Researcher: The target is an EthD domain-containing protein from Aspergillus: MTVNATVLYPKDAAFDLKYYFSNHMTLAVERWSLHGLKDWRVVQFTSSDAPFVVGAMFTWDSMNGLTEACKVEDSKAIFEDVPNFSDQEPIILYGDVVETWQRSI

The starting binder is an antibody Fv: VH: QVQLQQPGAELVKPGTSMKLSCKASGYTFDDSIMHWVKQRPGQGLEWIGMIFVSNDATKYNENFKSKATLTVDKSSSTAYMQFSSLTSEDSAVYYCVRRERGRGGVYATVDYWGQGTTLTVSS VL: DIVLTQSPASLAVSLGQRATISCRASESLEFQGVNFLHWYQQKPGQPPKLLIFRADKLESGIPVRFSGSGSRTDFTLTINPVEADDVATYYCHQGRRKPLTFGSGTKLEIK

The two are predicted to dock like this:
Amino acid sequence: MTVNATVLYPKDAAFDLKYYFSNHMTLAVERWSLHGLKDWRVVQFTSSDAPFVVGAMFTWDSMNGLTEACKVEDSKAIFEDVPNFSDQEPIILYGDVVETWQRSI
Amino acid sequence: QVQLQQPGAELVKPGTSMKLSCKASGYTFDDSIMHWVKQRPGQGLEWIGMIFVSNDATKYNENFKSKATLTVDKSSSTAYMQFSSLTSEDSAVYYCVRRERGRGGVYATVDYWGQGTTLTVSS
Amino acid sequence: DIVLTQSPASLAVSLGQRATISCRASESLEFQGVNFLHWYQQKPGQPPKLLIFRADKLESGIPVRFSGSGSRTDFTLTINPVEADDVATYYCHQGRRKPLTFGSGTKLEIK
């Protein structure tokens, strides 16, 4: 069953989006692709009074793959990198993808 | 060679405003984070705040928000801390501390400390 | 604010013996298996020098007789064997939560 990890950075975080794309996301793809990372999407929130400034949605092949990816030593580099682009830790939410819809061709 | 050059000493009168400099060399200044730390003689270390050099985003210790302003000048690779109104309690050694940011999973947290500026606020 | 409590405040150790310095945090310093606890050495008239980062990783150029251990709230710096050059004040530092904070220091002396 496909799972999702949603990573949300608080609205008042001092955040370096350029470093995030150029360095952090490159690192995340490198390390997590070996453990079933399928894709990701990053949103910069523009809504008034949004409680978060940036969100990243990571889609994984399985919860076991996601859990193992977060435990391996190589993946600790990803979490060690957070202070390089955000002065605050994200909230991380895990869950099953229970339904999807896509417009047909 | 990484270097953070700070003036060795500054002597100023109470009530004045002043800007402490920290000139960086030997690395890519724009890819770093600069921190500032206060140490009074015989006392511990206090974190003042930090600035992302790339986008000027800052975070301050609440105790220093009304006292200090952090800025950078990319063209001269220099970080600054400006004091609003000096008192004798501001007499201390002030360090700038660089955090180099990694790329591709290299260990990114290399702390390089300046030699410190001894600030004396005296009538 | 996260308070770092170091013990002892001062320590006298014979050359060649082991020195152990403790740092306890008022909140966990662990995020996703990473401990944001660092150790610094400071000699009089000098800036602090990084010894150990992320609890147990030795900084480049630091002798292997320095080591760090611990996780979450309880951390230890070990110097074994102690040499004359190790006379200094040692600080723990947490980089997890703003404001960043330091321990009050442990002064190491040779007896």
């Amino acid at each position: 069953m496909t799972v999702n990890a949603t990573v949300l950075y608080p609205k008042d975080a001092a955040f370096d989006l350029k470093y995030y794309f150029s360095n952090h996301m490159t690192l995340a793809v490198e390390r997590w692709s070996l453990h079933g990372l399928k894709d990701w999407r990053v949103v910069q929130f523009t809504s008034s009074d949004a409680p978060f400034v940036v969100g990243a949605m990571f889609t994984w092949d399985s919860m076991n793959g996601l859990t193992e990816a977060c435990k391996v030593e190589d993946s600790k580099a990803i979490f060690e990198d957070v202070p390089n682009f955000s002065d605050q830790e994200p909230i991380i939410l895990y869950g099953d993808v229970v339904e999807t819809w896509q417009r047909s061709i | 060679q990484v270097q953070l050059q700070q003036p060795g000493a500054e002597l100023v009168k109470p009530g004045t405003s002043m800007k402490l400099s920290c000139k960086a060399s030997g690395y890519t200044f724009d890819d770093s984070i600069m921190h500032w730390v206060k140490q009074r003689p015989g006392q511990g270390l206090e974190w003042i705040g930090m600035i992302f050099v790339s986008n000027d985003a800052t975070k301050y210790n609440e105790n220093f928000k009304s006292k200090a302003t952090l800025t950078v000048d990319k063209s001269s690779s220099t970080a600054y801390m400006q004091f609003s109104s000096l008192t004798s309690e501001d007499s201390a050694v002030y360090y700038c501390v660089r955090r180099e940011r990694g790329r591709g999973g290299v260990y990114a947290t290399v702390d390089y400390w300046g030699q410190g500026t001894t600030l004396t606020v005296s009538s | 604010d996260i308070v770092l409590t170091q013990s002892p405040a001062s320590l006298a150790v014979s050359l060649g013996q082991r020195a152990t310095i403790s740092c306890r945090a008022s909140e966990s310093l662990e995020f996703q298996g990473v401990n944001f606890l660092h150790w610094y050495q400071q000699k009089p008239g000098q800036p602090p020098k990084l010894l150990i980062f992320r609890a147990d990783k030795l900084e480049s150029g630091i002798p292997v007789r320095f080591s760090g251990s611990g996780s979450r709230t309880d951390f230890t710096l070990t110097i074994n064997p102690v040499e004359a050059d190790d006379v200094a004040t040692y600080y723990c530092h947490q980089g997890r939560r703003k404001p960043l904070t330091f321990g009050s220091g442990t002064k190491l002396e040779i007896k």

Where do they meet?

Modeller: The site centres on target residues Lys76 to Pro90, flanked by the Ala14 to Asp16 loop and the helix bearing Tyr19 and Asn23. VH covers Asp16 and Asn84, while VL covers Phe79 and Pro90 and pairs arginines with Glu80 and Glu89. All structures and effects here come from computation, not from experiment. Numbering is sequential along each chain, and binder residues carry a VH or VL label. Each variant is compared with the template, the best design so far.

Researcher: What does VH Gly105His + VL Phe31Val do?

Modeller: The predicted effect is negative. VL Phe31, in CDR-L1, lies against target Phe79, Glu89 and Pro90, whereas valine only grazes Glu89. VH His105 finds no lasting partner. Losing the aromatic ring is a plausible cause, though the two replacements are not separated.

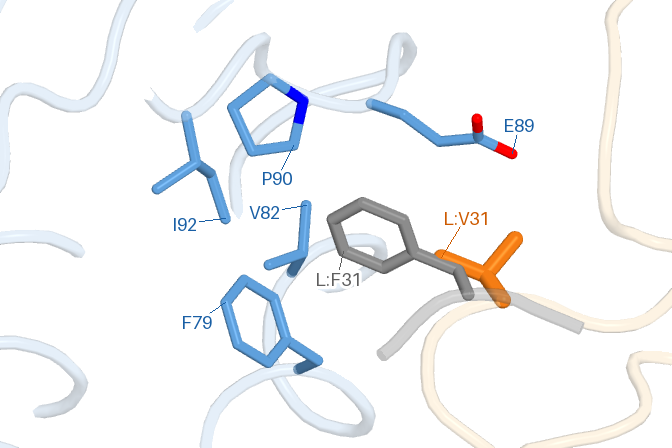
VL Phe31Val near target Phe79, Glu89 and Pro90, with the old side chain gray, the new one orange and target residues blue. Only one of the repeated predictions is pictured each time, with dashes for its possible hydrogen bonds; the description keeps to bonds found in a majority of the models.

Researcher: And VH Gly104Arg + VL Phe36Pro?

Modeller: This variant is less likely to bind, by the model. Proline gives up the contacts of VL Phe36 with target Glu80 and Pro83, and VH Arg104, in CDR-H3, adds none. The VH Gly102 backbone also loses its hydrogen bond to target Tyr19.

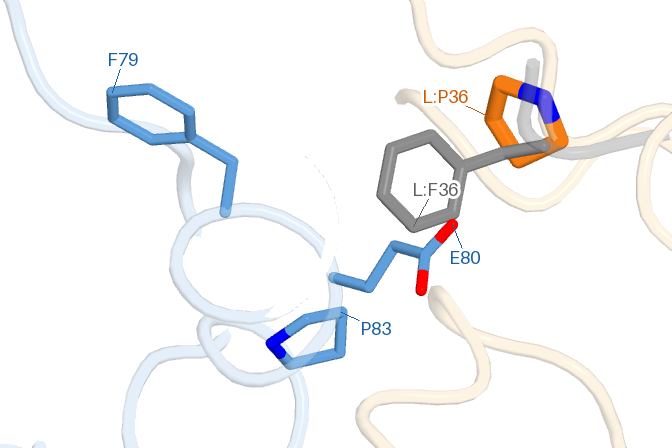
VL Phe36Pro with target Phe79, Glu80 and Pro83.

Researcher: What about VH Ser54Glu + VH Gly104Asp + VL Arg96Pro?

Modeller: Its predicted effect is negative. VH Glu54 trades a hydrogen bond to target Asp16 for packing there and a salt bridge to Lys18, and VH Asp104 pairs with target Arg31. VL Pro96 meets target Pro83, but the arginine's bridge to Glu89 is gone. New charge pairs need not add up to a better interface.

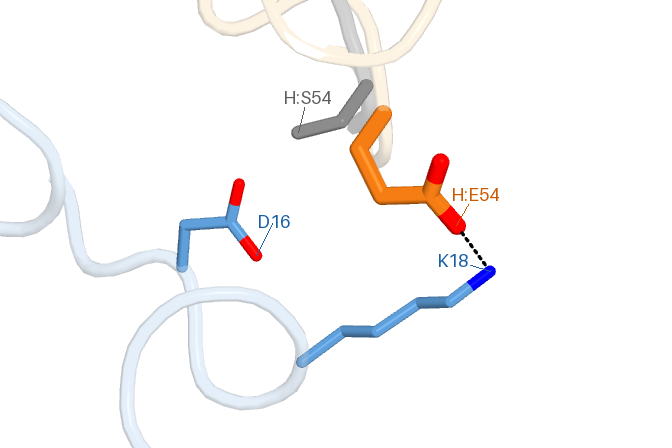
VH Ser54Glu with target Asp16 and Lys18.

Researcher: How does VH Gly102Phe + VL Arg54Lys fare?

Modeller: By the model, it is less likely to bind. VL Lys54 keeps the salt bridge to target Glu80. VH Phe102, however, makes only glancing contacts where glycine's backbone hydrogen-bonds to target Tyr19 and Asn23, so it is the likelier culprit.

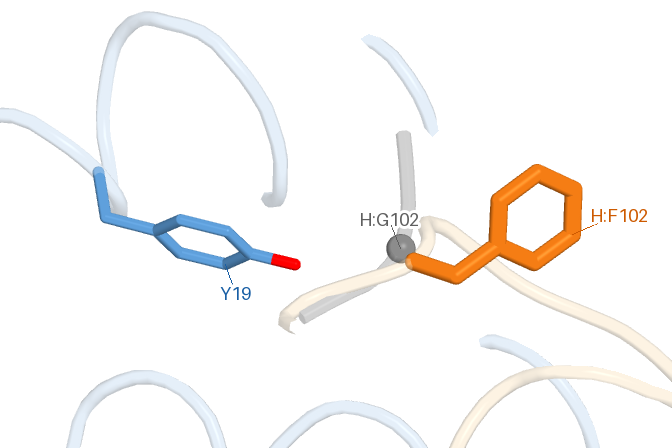
VH Gly102Phe with target Tyr19.

Researcher: And VH Asn55Ser + VH Gly104Pro?

Modeller: The predicted effect is negative. VH Pro104 rests against target Leu27, but the shorter VH Ser55 loses the hydrogen bond to the backbone of target Phe15. VH Ala57 also loses its contact with target Ala14, while VH Met50 and VL Lys98 each lose one with Asp87, suggesting a wider loosening around CDR-H2.

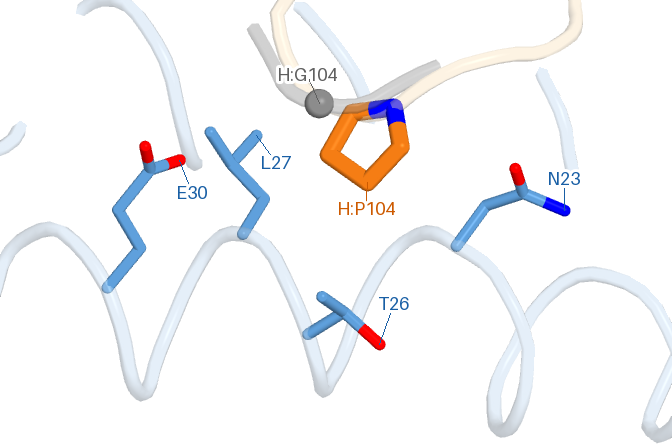
VH Gly104Pro with target Asn23, Thr26, Leu27 and Glu30.

Researcher: What happens with VH Tyr107Glu + VH Ala108Ser + VL Phe31Trp?

Modeller: The predicted effect is about neutral, so the template stays. The larger VL Trp31 keeps phenylalanine's partners and adds target Val82. VH Glu107 puts a negative charge near target Glu80, which may offset that gain. VH position 108 has no stable contact either way.

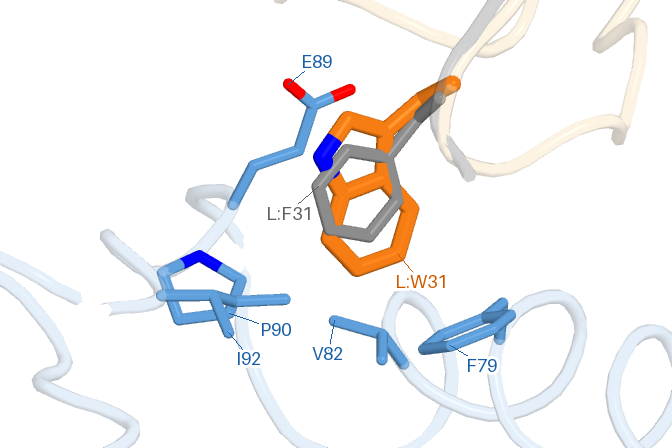
VL Phe31Trp with target Phe79, Val82, Glu89 and Pro90.

Researcher: And VH Asp30Thr + VH Asp56Gly + VH Thr58Ala?

Modeller: By the model, it is about as likely to bind as the template, and it is not kept. VH positions 30 and 56 have no lasting target contact before or after, and VH position 58 only brushes target Ala14.

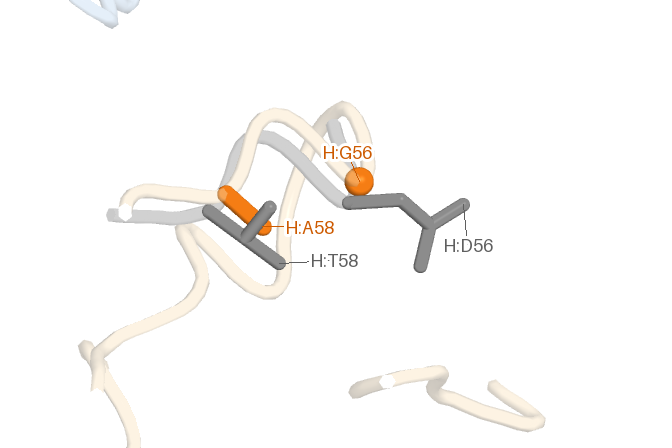
VH Thr58Ala + VH Asp56Gly, with no target residue close enough to draw.

Researcher: What of VH Arg101Tyr + VH Gly102Gln + VL Arg54Leu?

Modeller: The prediction is essentially unchanged, and the template stays. Salt bridges to target Asp16 and Glu80 disappear, as do hydrogen bonds to Tyr19 and Asn23. Instead, the VH Tyr101 backbone bonds to target Asn84, VH Gln102 meets Ala77, and VL Leu54 still lies against Glu80. These contacts do not explain why the losses cost so little.

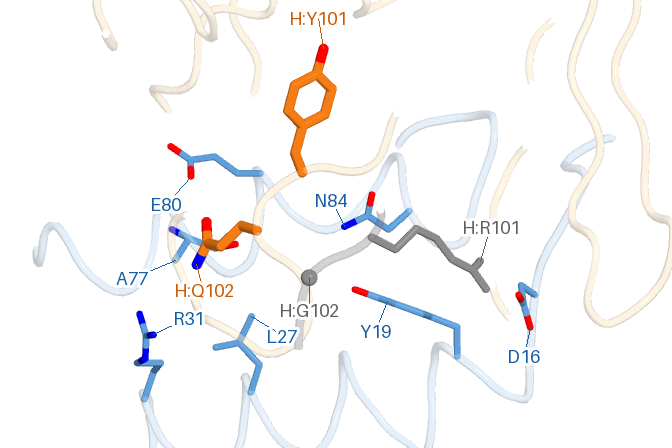
VH Gly102Gln + VH Arg101Tyr with target Asp16, Tyr19, Ala77 and Asn84.

Researcher: And VH Glu100Tyr + VL Phe31Trp?

Modeller: This variant is more likely to bind, by the model, and becomes the template. VL Trp31 again extends its ring to target Val82, while VH Tyr100 makes no stable contact. The VH Gly102 bond to target Tyr19 and the VL Gln32 contact with Ile92 are lost. Fuller coverage of the hydrophobic patch may help, this time without a new acid beside target Glu80, but removing the charge of VH Glu100 near an acidic site could matter too.

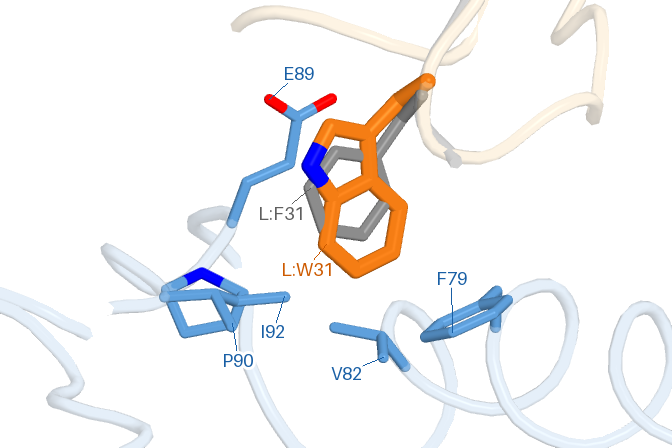
VL Phe31Trp among target Phe79, Val82, Glu89, Pro90 and Ile92.

Researcher: How about VH Phe52Met + VH Arg101Gln + VL Arg97His?

Modeller: The predicted effect is negative. VH Met52 retains phenylalanine's partners and adds target Phe15. VH Gln101 turns to target Ala77 and Asp81, abandoning Asp16, Tyr19 and Asn84, and VL His97 loses the bridge to Glu89. VH Arg99 also stops hydrogen-bonding to target Asn84. Together, these polar losses probably outweigh the added packing.

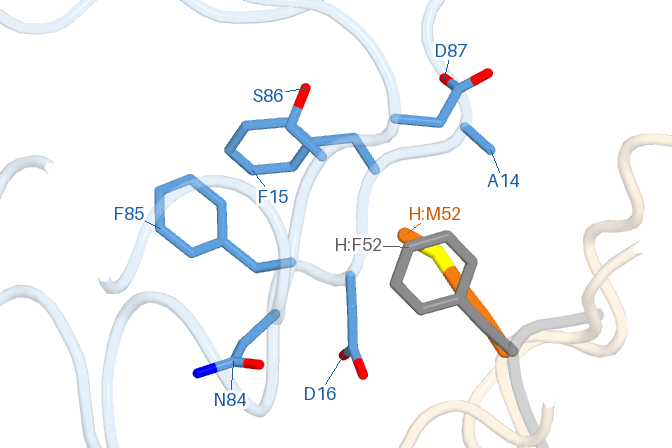
VH Phe52Met with target Ala14, Phe15, Asp16, Phe85 and Ser86.

Researcher: What does VH Val106Thr + VH Val110Leu do?

Modeller: Its predicted effect is positive, and both replacements enter the template. VH Val106 only skims target Arg31 and Ala77, and neither new residue has a lasting contact. An effect on the shape of CDR-H3 is possible, but the contacts offer no explanation.

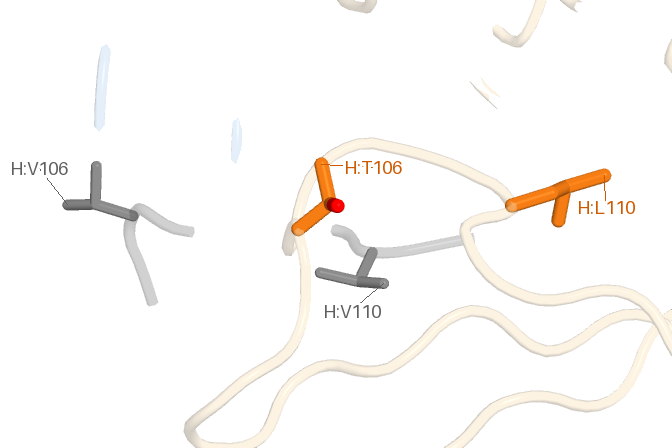
VH Val106Thr + VH Val110Leu, with the old binder laid onto the new pose and no target residue close enough to draw.

Researcher: And VH Arg99Phe + VH Tyr107Arg + VL Gly95Ala?

Modeller: By the model, it is more likely to bind, and all three are carried forward. VH Phe99 lies against target Pro83 and Asn84, replacing arginine's hydrogen bond to Asn84 with packing. VH Arg107 and VL Ala95 have no stable partners. Elsewhere, new hydrogen bonds join VH Lys59 to the target's Asp12 backbone, the VH Gly102 backbone to Asn84, and VH Arg103 to the Asn23 backbone, although VH Ile33 and VL Arg96 lose some packing. CDR-H3 seems to settle differently, and no single replacement can take the credit.

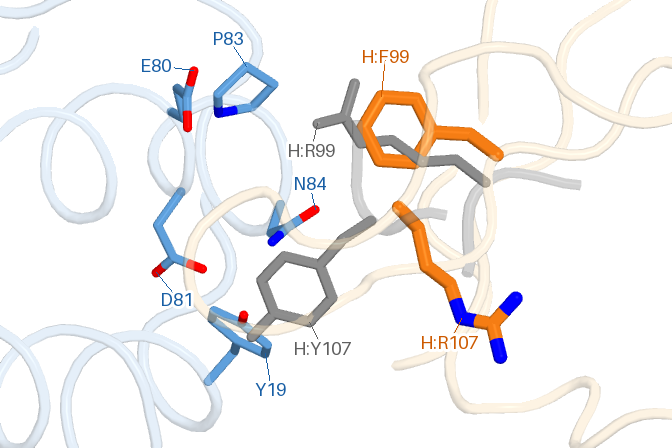
VH Arg99Phe + VH Tyr107Arg with target Tyr19, Glu80, Asp81, Pro83 and Asn84.

Researcher: What about VH Ile33His + VH Arg103Met + VL Arg54Asn?

Modeller: The predicted effect is negative. In the template, VH Arg103 runs along a target helix, hydrogen-bonding to Asn23 and Thr26, lying against Leu27 and pairing with Glu30. Methionine keeps none of this, and VL Asn54 loses the bridge to target Glu80. Gains such as the VH His33 bond to the target's Asn84 backbone apparently cannot compensate.

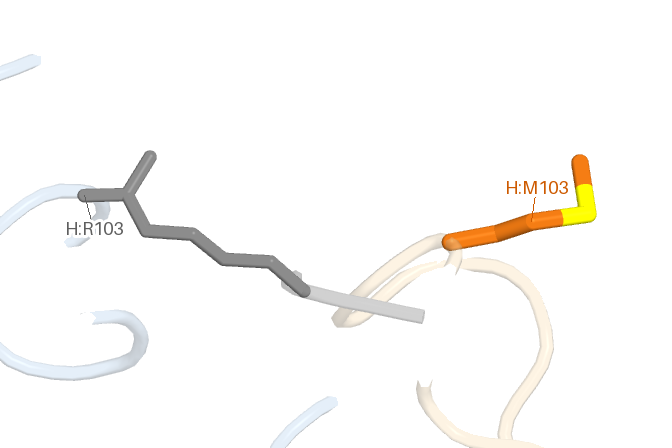
VH Arg103Met, with the old binder laid onto the new pose and no target residue close enough to draw.

Researcher: And VH Ile33His + VL Arg97Lys?

Modeller: The predicted effect is roughly neutral, leaving the template as it is. VH His33 hydrogen-bonds to the backbone of target Pro83 and Asn84, which isoleucine hardly reaches, while VL Lys97 loses the salt bridge to Glu89. The two may cancel.

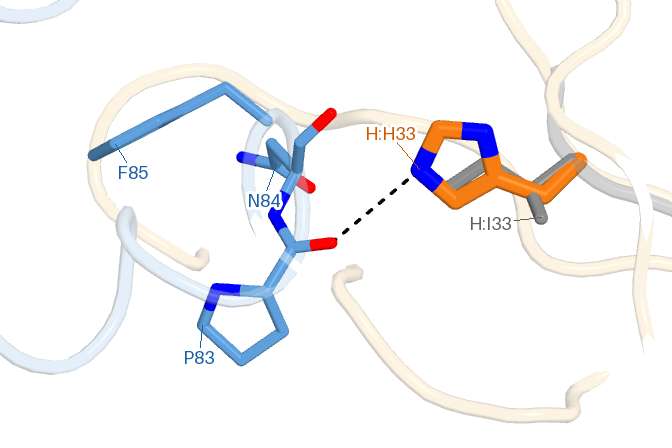
VH Ile33His with target Pro83, Asn84 and Phe85.

Researcher: How does VH Arg103Lys + VH Gly104Glu fare?

Modeller: It is less likely to bind, by the model. Lysine keeps the charge but none of arginine's contacts. The backbone bonds from VH Gly104 to target Asp81 and from VH Gly102 to Asn84 also vanish. The loop may need arginine's multiple hydrogen-bond donors, glycine's flexibility, or both.

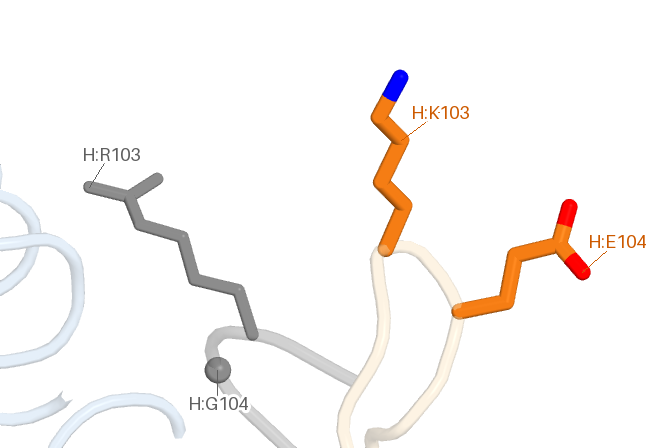
VH Arg103Lys + VH Gly104Glu, with the old binder laid onto the new pose and no target residue close enough to draw.

Researcher: Which design comes out best?

Modeller: The one carrying VH Arg99Phe + VH Glu100Tyr + VH Val106Thr + VH Tyr107Arg + VH Val110Leu + VL Phe31Trp + VL Gly95Ala. By the model, it is far more likely to bind than the starting Fv, and its interface is predicted with confidence.

Its sequence is: VH: QVQLQQPGAELVKPGTSMKLSCKASGYTFDDSIMHWVKQRPGQGLEWIGMIFVSNDATKYNENFKSKATLTVDKSSSTAYMQFSSLTSEDSAVYYCVRFYRGRGGTRATLDYWGQGTTLTVSS VL: DIVLTQSPASLAVSLGQRATISCRASESLEWQGVNFLHWYQQKPGQPPKLLIFRADKLESGIPVRFSGSGSRTDFTLTINPVEADDVATYYCHQARRKPLTFGSGTKLEIK

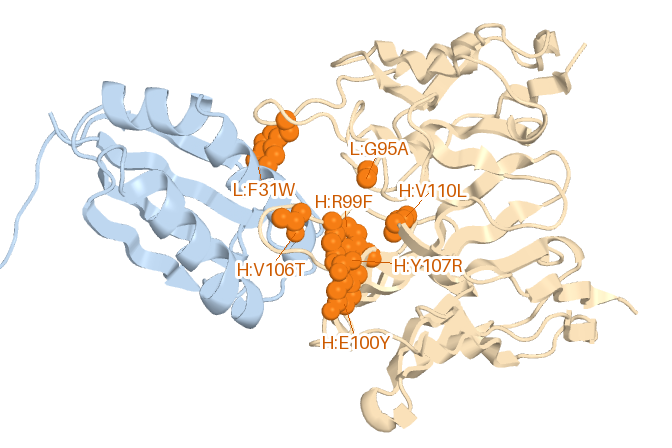
The whole final complex, with the target pale blue, the binder pale orange and side chains that differ from the start as orange spheres.

Researcher: What does this target want from a binder?

Modeller: The replacements come in groups, so individual roles are inferred. The predictions favor a large aromatic at VL 31 over target Phe79, Val82 and Pro90, and phenylalanine at VH 99 against Pro83 and Asn84. They favor VH Arg103 reaching target Glu30, flanked by glycines whose backbones bond to Asn84 and Asp81. VH Phe52, Ser54 and Asn55 hold the target's Ala14 to Asp16 loop. Positive side chains at VH 59 and 101 and VL 54, 96 and 97 meet the target's acids, although some of those bridges can go with little net change.

The predictions argue against shrinking VL 31 or VH 55, putting proline at VL 36 or 96, and replacing VH Arg103 or VH Gly104, since every variant doing so fares worse.